# Mutating a nanobody against ribosomal protein bS6

The starting design is a nanobody set against the strands and a neighboring loop of small ribosomal subunit protein bS6, from the Microgenomates group. All structures and binding effects described here are computed, and none is measured.

Target sequence: MINTFPFVMIITMRSYELTLILNAGLDKSSQEKVLTKIKKIIDDSGGKMGKVEEWGKRQLSYPIKKQKEGVYLLLTLELEGKEAKKIEEKLKLEESVLRHLLIRKE

Starting nanobody: QVQLQESGGGLVQAGGSLRLSCVASGRSIRYADMVWFRQAPGKERKFVAAILGDETDYAESVKGRFTISRDNAKNTVHLQMNSLKPEDTAVYYCHSKFWRTLEEYWGKGTQVTVSS

Modelled complex:
């Protein structure tokens, strides 16, 4: 055999939606710092943070960490599937993140 | 369009157990924040337990006695209630919040009565 058959390594990036509920006491500057930190977490995982939708301050269905309100954000992400769990664990360490929901699109 | 139907309530002696179910129709609850609330006569509705993804949360008054769980294949949420006390007497309501759309839905409730 003159050539080894080509072996293509396929890295599968998947689309995700990340909903965040942030501490309602954060001012705009502090919210931007949290988003920057989250972007770094995503970038370090080899992912890409896309669009950020700000849904604003909303009442929670029940108190979380003694907060009755939270600031809702929706982020689109591109991630390798294996990184999703790791990212969730890092988000749990963020004091300003009251709750998160990471959903694979498709 | 989305409907939540609770079942499993009833009369039980103190120290006993009940298992509540909340069956959802019209939409998958896989990615919903599913919550149990309860309301005693003349009292405000109060949080009992929640499940979102793999994460659970409980009111302090029920920790260690109640367990929330989800069966995605049956589109059902359960509340296992052990070591029941008369203070647990209430109408128990199932609530869903779909974070992608922010839609919220309530069941009609199921009565739980714990006699001493």
């Amino acid at each position: 055999m003159i050539n080894t058959f080509p072996f293509v390594m396929i890295i599968t990036m998947r689309s995700y939606e990340l909903t965040l509920i942030l501490n309602a006491g954060l001012d705009k500057s502090s919210q931007e710092k949290v988003l920057t930190k989250i972007k770094k977490i995503i970038d370090d995982s080899g992912g890409k943070m896309g669009k950020v939708e700000e849904w604003g301050k909303r009442q929670l269905s029940y108190p979380i960490k003694k907060q009755k309100e939270g600031v809702y954000l929706l982020l689109t992400l591109e991630l390798e599937g294996k990184e999703a769990k790791k990212i969730e664990e890092k988000l749990k360490l963020e004091e300003s993140v009251l709750r998160h929901l990471l959903i694979r699109k498709e | 369009q989305v409907q939540l139907q609770e079942s499993g309530g009833g009369l039980v002696q103190a120290g006993g157990s009940l298992r509540l179910s909340c069956v959802a129709s019209g939409r998958s609850i896989r990615y919903a924040d599913m919550v149990w609330f309860r309301q005693a006569p003349g009292k405000e509705r109060k949080f009992v337990a929640a499940i979102l993804g793999d994460e659970t949360d409980y009111a302090e008054s029920v920790k260690g006695r109640f367990t929330i769980s989800r069966d995605n294949a049956k589109n059902t949420v359960h509340l296992q209630m052990n070591s029941l006390k008369p203070e647990d007497t209430a109408v128990y309501y199932c609530h869903s919040k779909f974070w992608r759309t922010l839609e919220e839905y309530w069941g009609k409730g199921t009565q739980v009565t714990v006699s001493s």

Numbering runs sequentially along each chain, without an antibody scheme. The nanobody's V35, F47 and A50 gather around target Y62, while its Y31 rests on target I103 and its L52 on target R99 and L101. In CDR3, W99 covers target T19, I21, R99, H100 and L101, L102 meets target W55 and R58, and K97 hydrogen-bonds to target Y72. Salt bridges join nanobody D33, D54 and R100 to target R99, K85 and E17, respectively.

Mutations are always in the nanobody. Each mutant is built on and compared with the baseline, the best design up to that point.

## 1. Y31N/D57L

Q: What does Y31N/D57L do in CDR1 and CDR2?

A: It is expected to reduce affinity sharply, and no reliable pose emerges. Y31 loses the ring that lies on target I103, and D57, which grazes target Y62, loses its charge. Either change could be responsible.

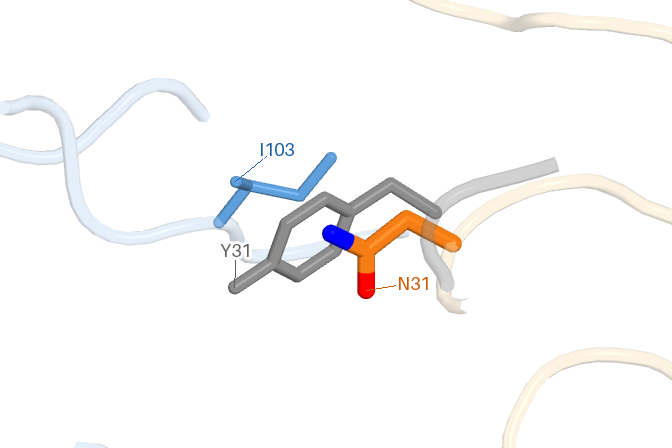
Y31N is shown near target I103, with the old side chain gray, the new one orange and target residues blue. Only one of the repeated predictions is pictured each time, with dashes for its possible hydrogen bonds; the text counts only contacts that most of the models share.

## 2. D33W/A50F

Q: How do two aromatic rings, D33W in CDR1 and A50F in CDR2, fare?

A: The pair is computed to be unfavorable. W33 trades the salt bridge with target R99 for packing on target I21, S61 and R99, and F50 reaches R99 as well as Y62. Nanobody D57 gains bonds to target Y62 and R99, but V35 loses Y62 and L52 loses R99. The rings may displace useful neighbors.

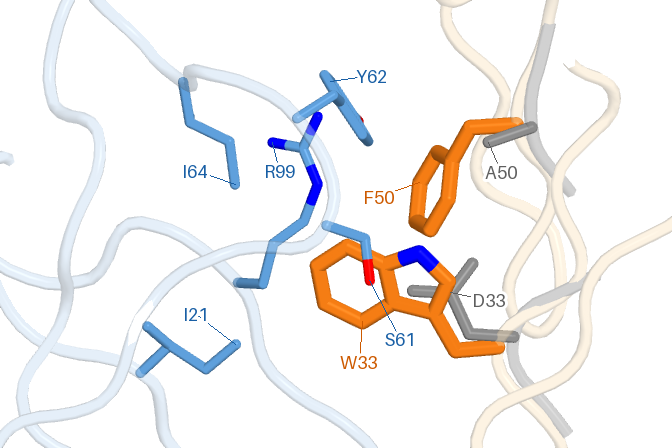
D33W/A50F is shown with target I21, S61, Y62 and R99.

## 3. Y31S/L52E/L102M

Q: What follows from Y31S/L52E/L102M, one mutation in each CDR?

A: A large drop in affinity is expected. Three packing residues change together: Y31 on target I103, L52 on target R99 and L101, and L102 on target W55 and R58. The mutant has no dependable pose, though lost nonpolar surface is a plausible cause.

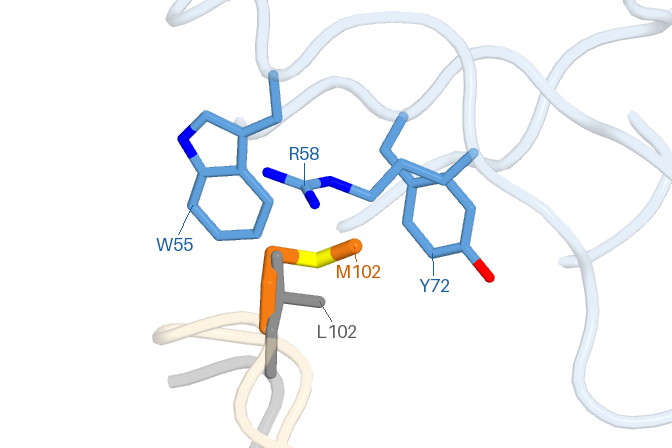
L102M is shown with target W55, R58 and Y72.

## 4. E55L

Q: What is the effect of E55L in CDR2?

A: It is computed to be strongly unfavorable. E55 only brushes target K92 and R99, yet with leucine the complex cannot be placed confidently. Such faint contacts do not explain so large an effect.

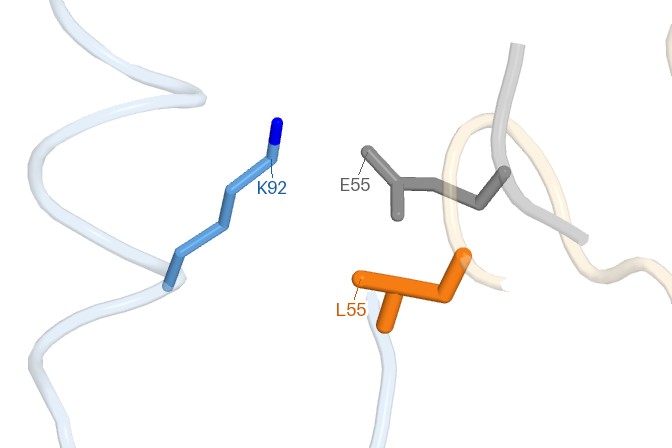
E55L is shown beside target K92.

## 5. A50I/H95Y

Q: How does A50I/H95Y, in CDR2 and CDR3, compare?

A: This mutant is expected to reduce affinity. I50 sits on target Y62 as alanine does, and Y95 skims target S61 as histidine does. The extra bulk finds no new partners, and the contacts leave the loss unexplained.

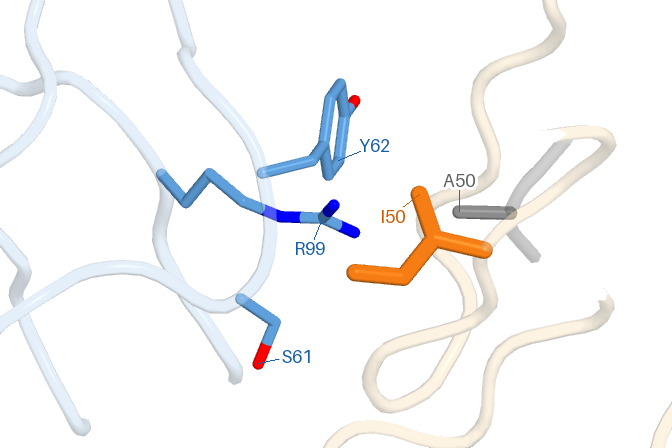
A50I is shown with target S61, Y62 and R99.

## 6. D33R/H95E/L102Y

Q: What happens with D33R/H95E/L102Y, spanning CDR1 and CDR3?

A: The combination is computed to be highly unfavorable and yields no trustworthy pose. D33R turns the salt-bridge partner of target R99 into a like charge, which could repel it. The acid replacing H95 near target S61, or the ring replacing L102 at target W55 and R58, may also contribute.

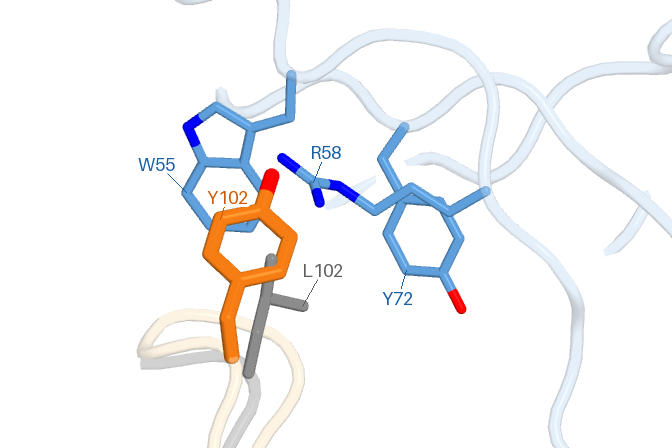
L102Y, laid onto the earlier design's pose, is shown with target W55, R58 and Y72.

## 7. I51G/L52H/L102R

Q: Where does I51G/L52H/L102R, in CDR2 and CDR3, lead?

A: It is expected to reduce affinity, and its pose is uncertain. I51 hardly touches the target, but glycine could loosen the loop holding L52 on target R99 and L101. L102R also brings a positive charge to the site facing target R58.

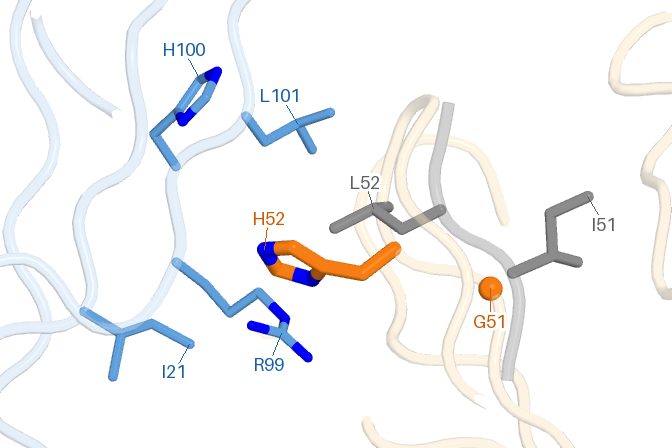
I51G/L52H is shown with target I21, R99, H100 and L101.

## 8. Y31M

Q: What does Y31M do alone in CDR1?

A: It is computed to be unfavorable. Methionine keeps the contact with target I103 and adds target L101, so reaching more residues is not enough. Tyrosine's rigid ring may suit this surface better than a flexible chain.

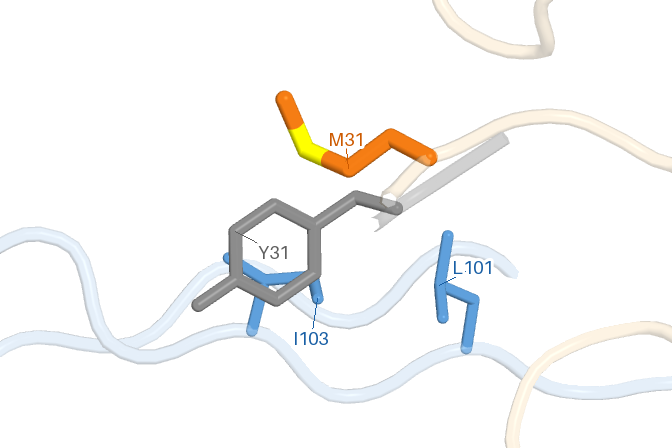
Y31M is shown with target L101 and I103.

## 9. D54K/W99E

Q: How does D54K/W99E, in CDR2 and CDR3, perform?

A: Reduced affinity is expected. K54 swaps the salt bridge with target K85 for one with target E88. E99 leaves tryptophan's patch, including target T19, I21 and L101, to hydrogen-bond with target Y72, and nanobody L52 loses target L101 while gaining Y62. Uncovering that largely nonpolar patch is a likely cost.

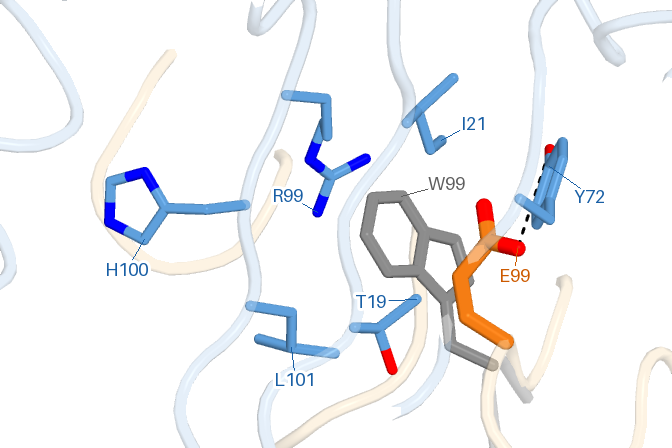
W99E is shown with target T19, I21, Y72 and L101.

## 10. D57K

Q: What comes of the CDR2 charge reversal D57K?

A: It is expected to reduce affinity greatly, and no convincing pose remains. D57 has only a glancing contact with target Y62, but it pairs with target R99 in mutant 2, so lysine may meet repulsion there.

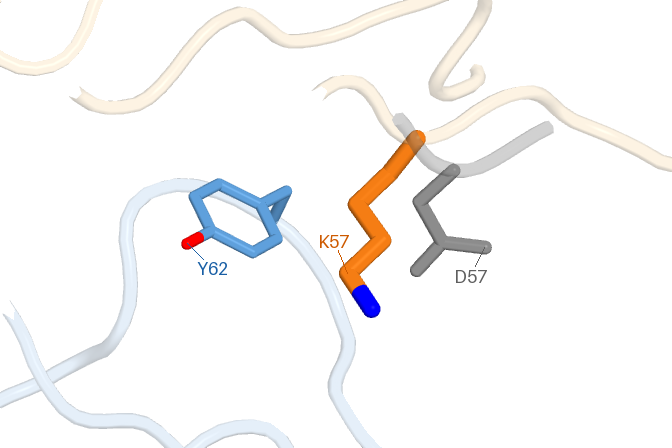
D57K is shown beside target Y62.

## 11. Y31F/L52H

Q: What is the result of Y31F/L52H in CDR1 and CDR2?

A: The result is computed to be unfavorable. F31 stays on target I103, while H52 keeps target R99 and L101 and adds H100, including a backbone hydrogen bond. Nanobody D57 also bonds to target Y62. These gains do not account for the outcome, though burying a polar histidine may carry a price.

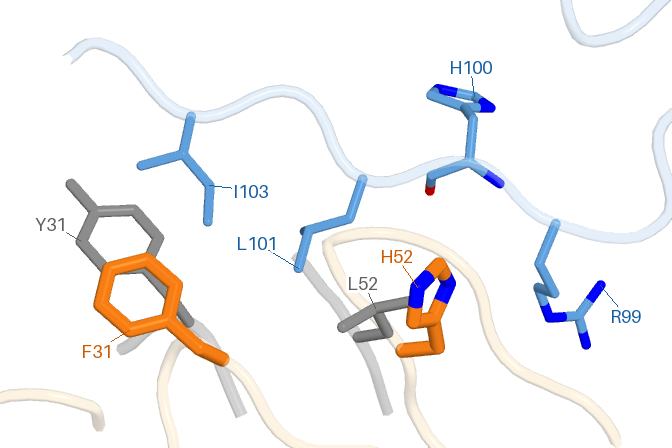
Y31F/L52H is shown with target R99, H100, L101 and I103.

## 12. H95N/R100H

Q: How does H95N/R100H in CDR3 turn out?

A: It is expected to reduce affinity. N95 loses a faint touch on target S61. The new histidine at nanobody position 100 lies against target E17 and I103 but lacks arginine's salt bridge to E17, probably the greater loss.

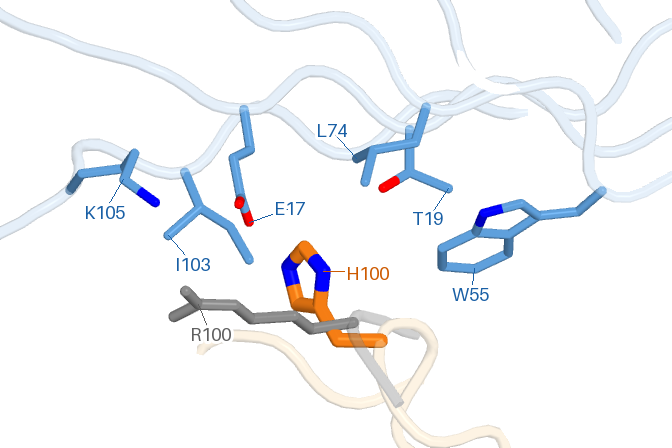
R100H is shown with target E17, I103 and their neighbors.

## 13. I51W/K97W/R100Y

Q: What do the three aromatics of I51W/K97W/R100Y do in CDR2 and CDR3?

A: They are computed to be very unfavorable, leaving no credible pose. The mutant removes the lysine bonded to target Y72 and the arginine paired with target E17, and adds bulk at the peripheral I51. Their separate effects are unknown.

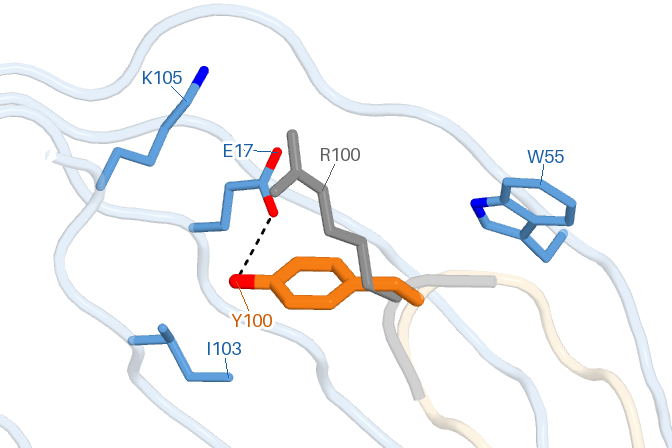
R100Y is shown with target E17, W55, I103 and K105.

## 14. I51G/L52I

Q: How does CDR2 respond to I51G/L52I?

A: The pair is expected to reduce affinity. I52 keeps leucine's partners, target R99 and L101, while G51 loses a marginal contact with R99. With so little altered at the interface, the cause may lie in loop shape or flexibility.

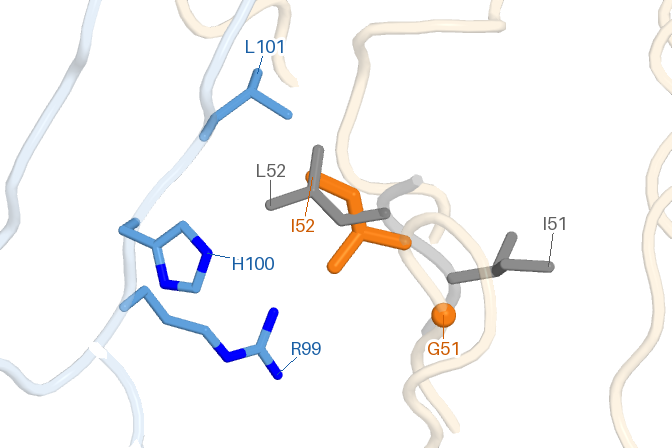
I51G/L52I is shown with target R99, H100 and L101.

## 15. D33E/T56I

Q: What does D33E/T56I do in CDR1 and CDR2?

A: It is expected to enhance affinity greatly and becomes the baseline. The longer E33 hydrogen-bonds to target S61, while nanobody D57 takes over the salt bridge with target R99 and bonds to target Y62. Position 56 has no lasting contact before or after. The rearranged polar network may explain the gain, but neither mutation is tested alone.

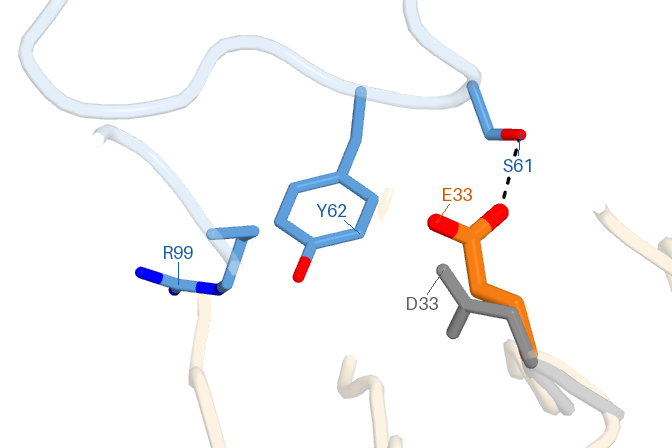
D33E is shown with target S61, Y62 and R99.

## 16. D54N/E55L/W99L

Q: How does D54N/E55L/W99L, in CDR2 and CDR3, fare on this baseline?

A: It is computed to be favorable, and all three mutations carry forward. D54 pairs with target K85 but sits near the like-charged E88, whereas neutral N54 hydrogen-bonds to E88. L55 gives up the salt bridge that E55 makes here with target K92 and packs along target K92, R99 and H100.

L99 retains target T19 and L101 but releases I21 and R99. Nanobody K97 gains a bond to the target Q59 backbone, and L102 loses target W55. Relief of repulsion may help, and the contrast with mutant 4 suggests that E55L depends on its surroundings.

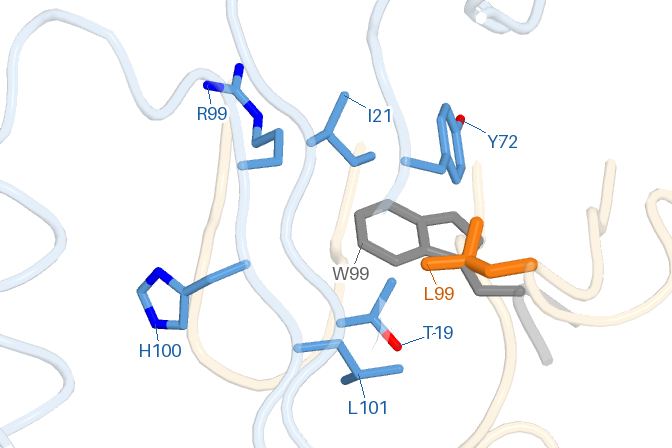
W99L is shown with target T19, I21, R99 and L101.

## 17. A50P/D57G

Q: What is the effect of A50P/D57G in CDR2?

A: Affinity is expected to fall. P50 still meets target Y62, but G57 forfeits aspartate's hydrogen bond to Y62 and salt bridge with target R99. Nanobody E33 picks up Y62, apparently without making up the difference. Both mutations could also alter the backbone.

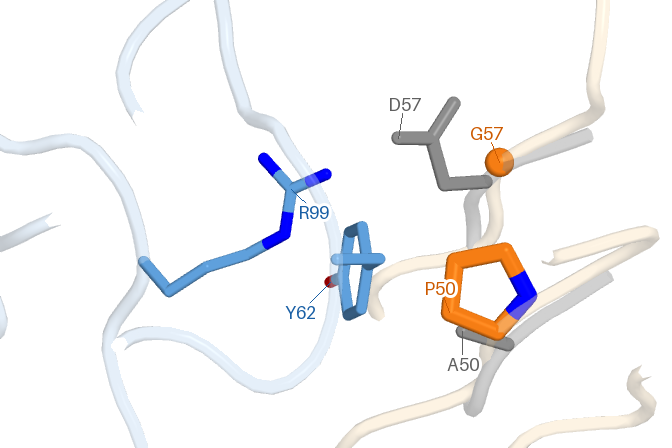
A50P/D57G is shown with target Y62 and R99.

## 18. L99M

Q: What does L99M do in CDR3?

A: This single mutation is expected to enhance affinity and joins the baseline. Methionine touches the same target T19 and L101, but its nanobody neighbors gain: K97 bonds to target S61, R100 packs against target E17, and L102 recovers target W55. The unbranched chain may let the loop settle better.

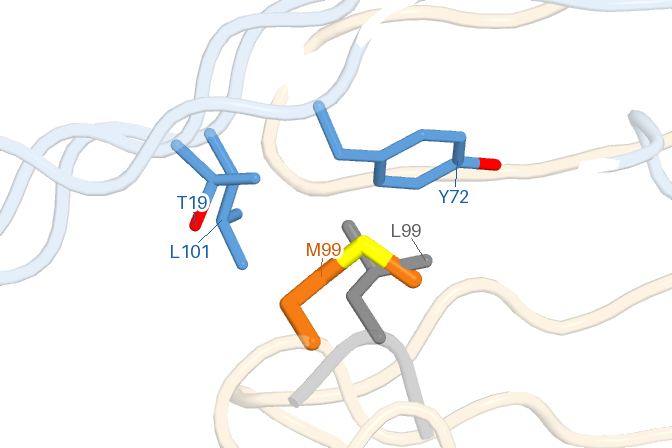
L99M is shown with target T19, Y72 and L101.

## 19. L55Y

Q: How does L55Y in CDR2 compare?

A: It is computed to be about neutral, so leucine stays. Tyrosine keeps the packing on target K92, R99 and H100 and adds hydrogen bonds to H100. Nanobody D57 bonds to target Y62, while N54 exchanges target E88 for K92. Gains and losses may cancel.

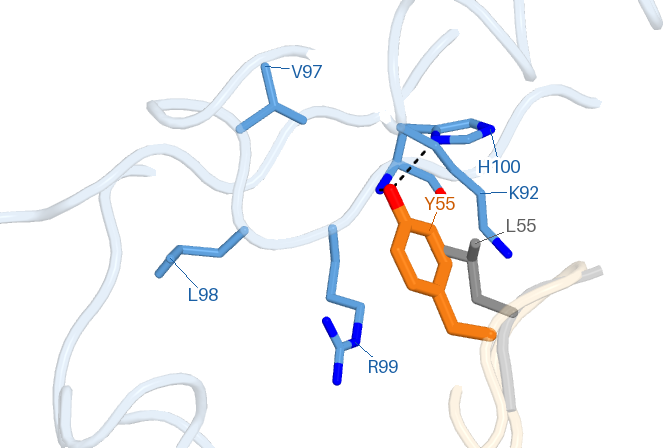
L55Y is shown with target K92, R99 and H100.

## The resulting design

The best design is mutant 18, which carries D33E/D54N/E55L/T56I/W99M. It is expected to bind far more tightly than the start, and its interface is predicted with confidence.

Final nanobody: QVQLQESGGGLVQAGGSLRLSCVASGRSIRYAEMVWFRQAPGKERKFVAAILGNLIDYAESVKGRFTISRDNAKNTVHLQMNSLKPEDTAVYYCHSKFMRTLEEYWGKGTQVTVSS

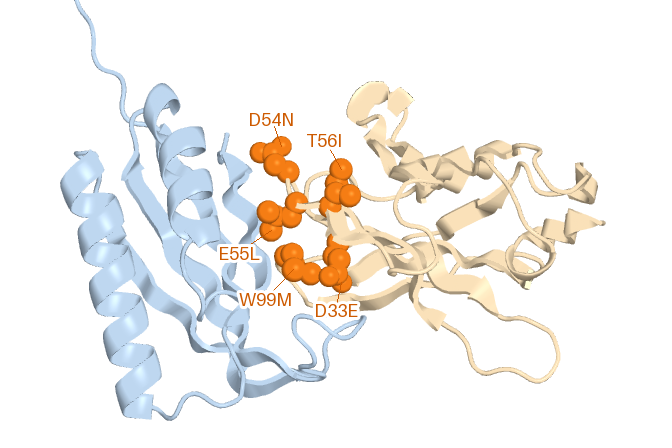
The final complex is shown with the target pale blue, the nanobody pale orange and side chains that differ from the start as orange spheres.

## What this target wants

The predictions favor nonpolar cover over the target's strands: nanobody Y31 on I103, L52 on R99 and L101, and M99 on T19 and L101. Methionine outperforms leucine at position 99, and tyrosine outperforms methionine at 31. Nanobody V35, F47, a small A50 and D57 surround target Y62, and L102 rests on target W55, R58 and Y72.

The favored polar contacts pair nanobody E33 with target S61, neutral N54 with target E88, K97 with target Q59, S61 and Y72, and R100 with target E17. Leucine and tyrosine serve equally at nanobody position 55 in the final setting, although leucine fares badly in the starting one.

The predictions argue most directly against lysine in place of nanobody D57. Evidence from combined mutations also discourages arginine or tryptophan at 33, bulk at 50, glycine at 51, an acid at 99, and replacing L52 or R100. Extra contacts alone are a poor guide to predicted affinity.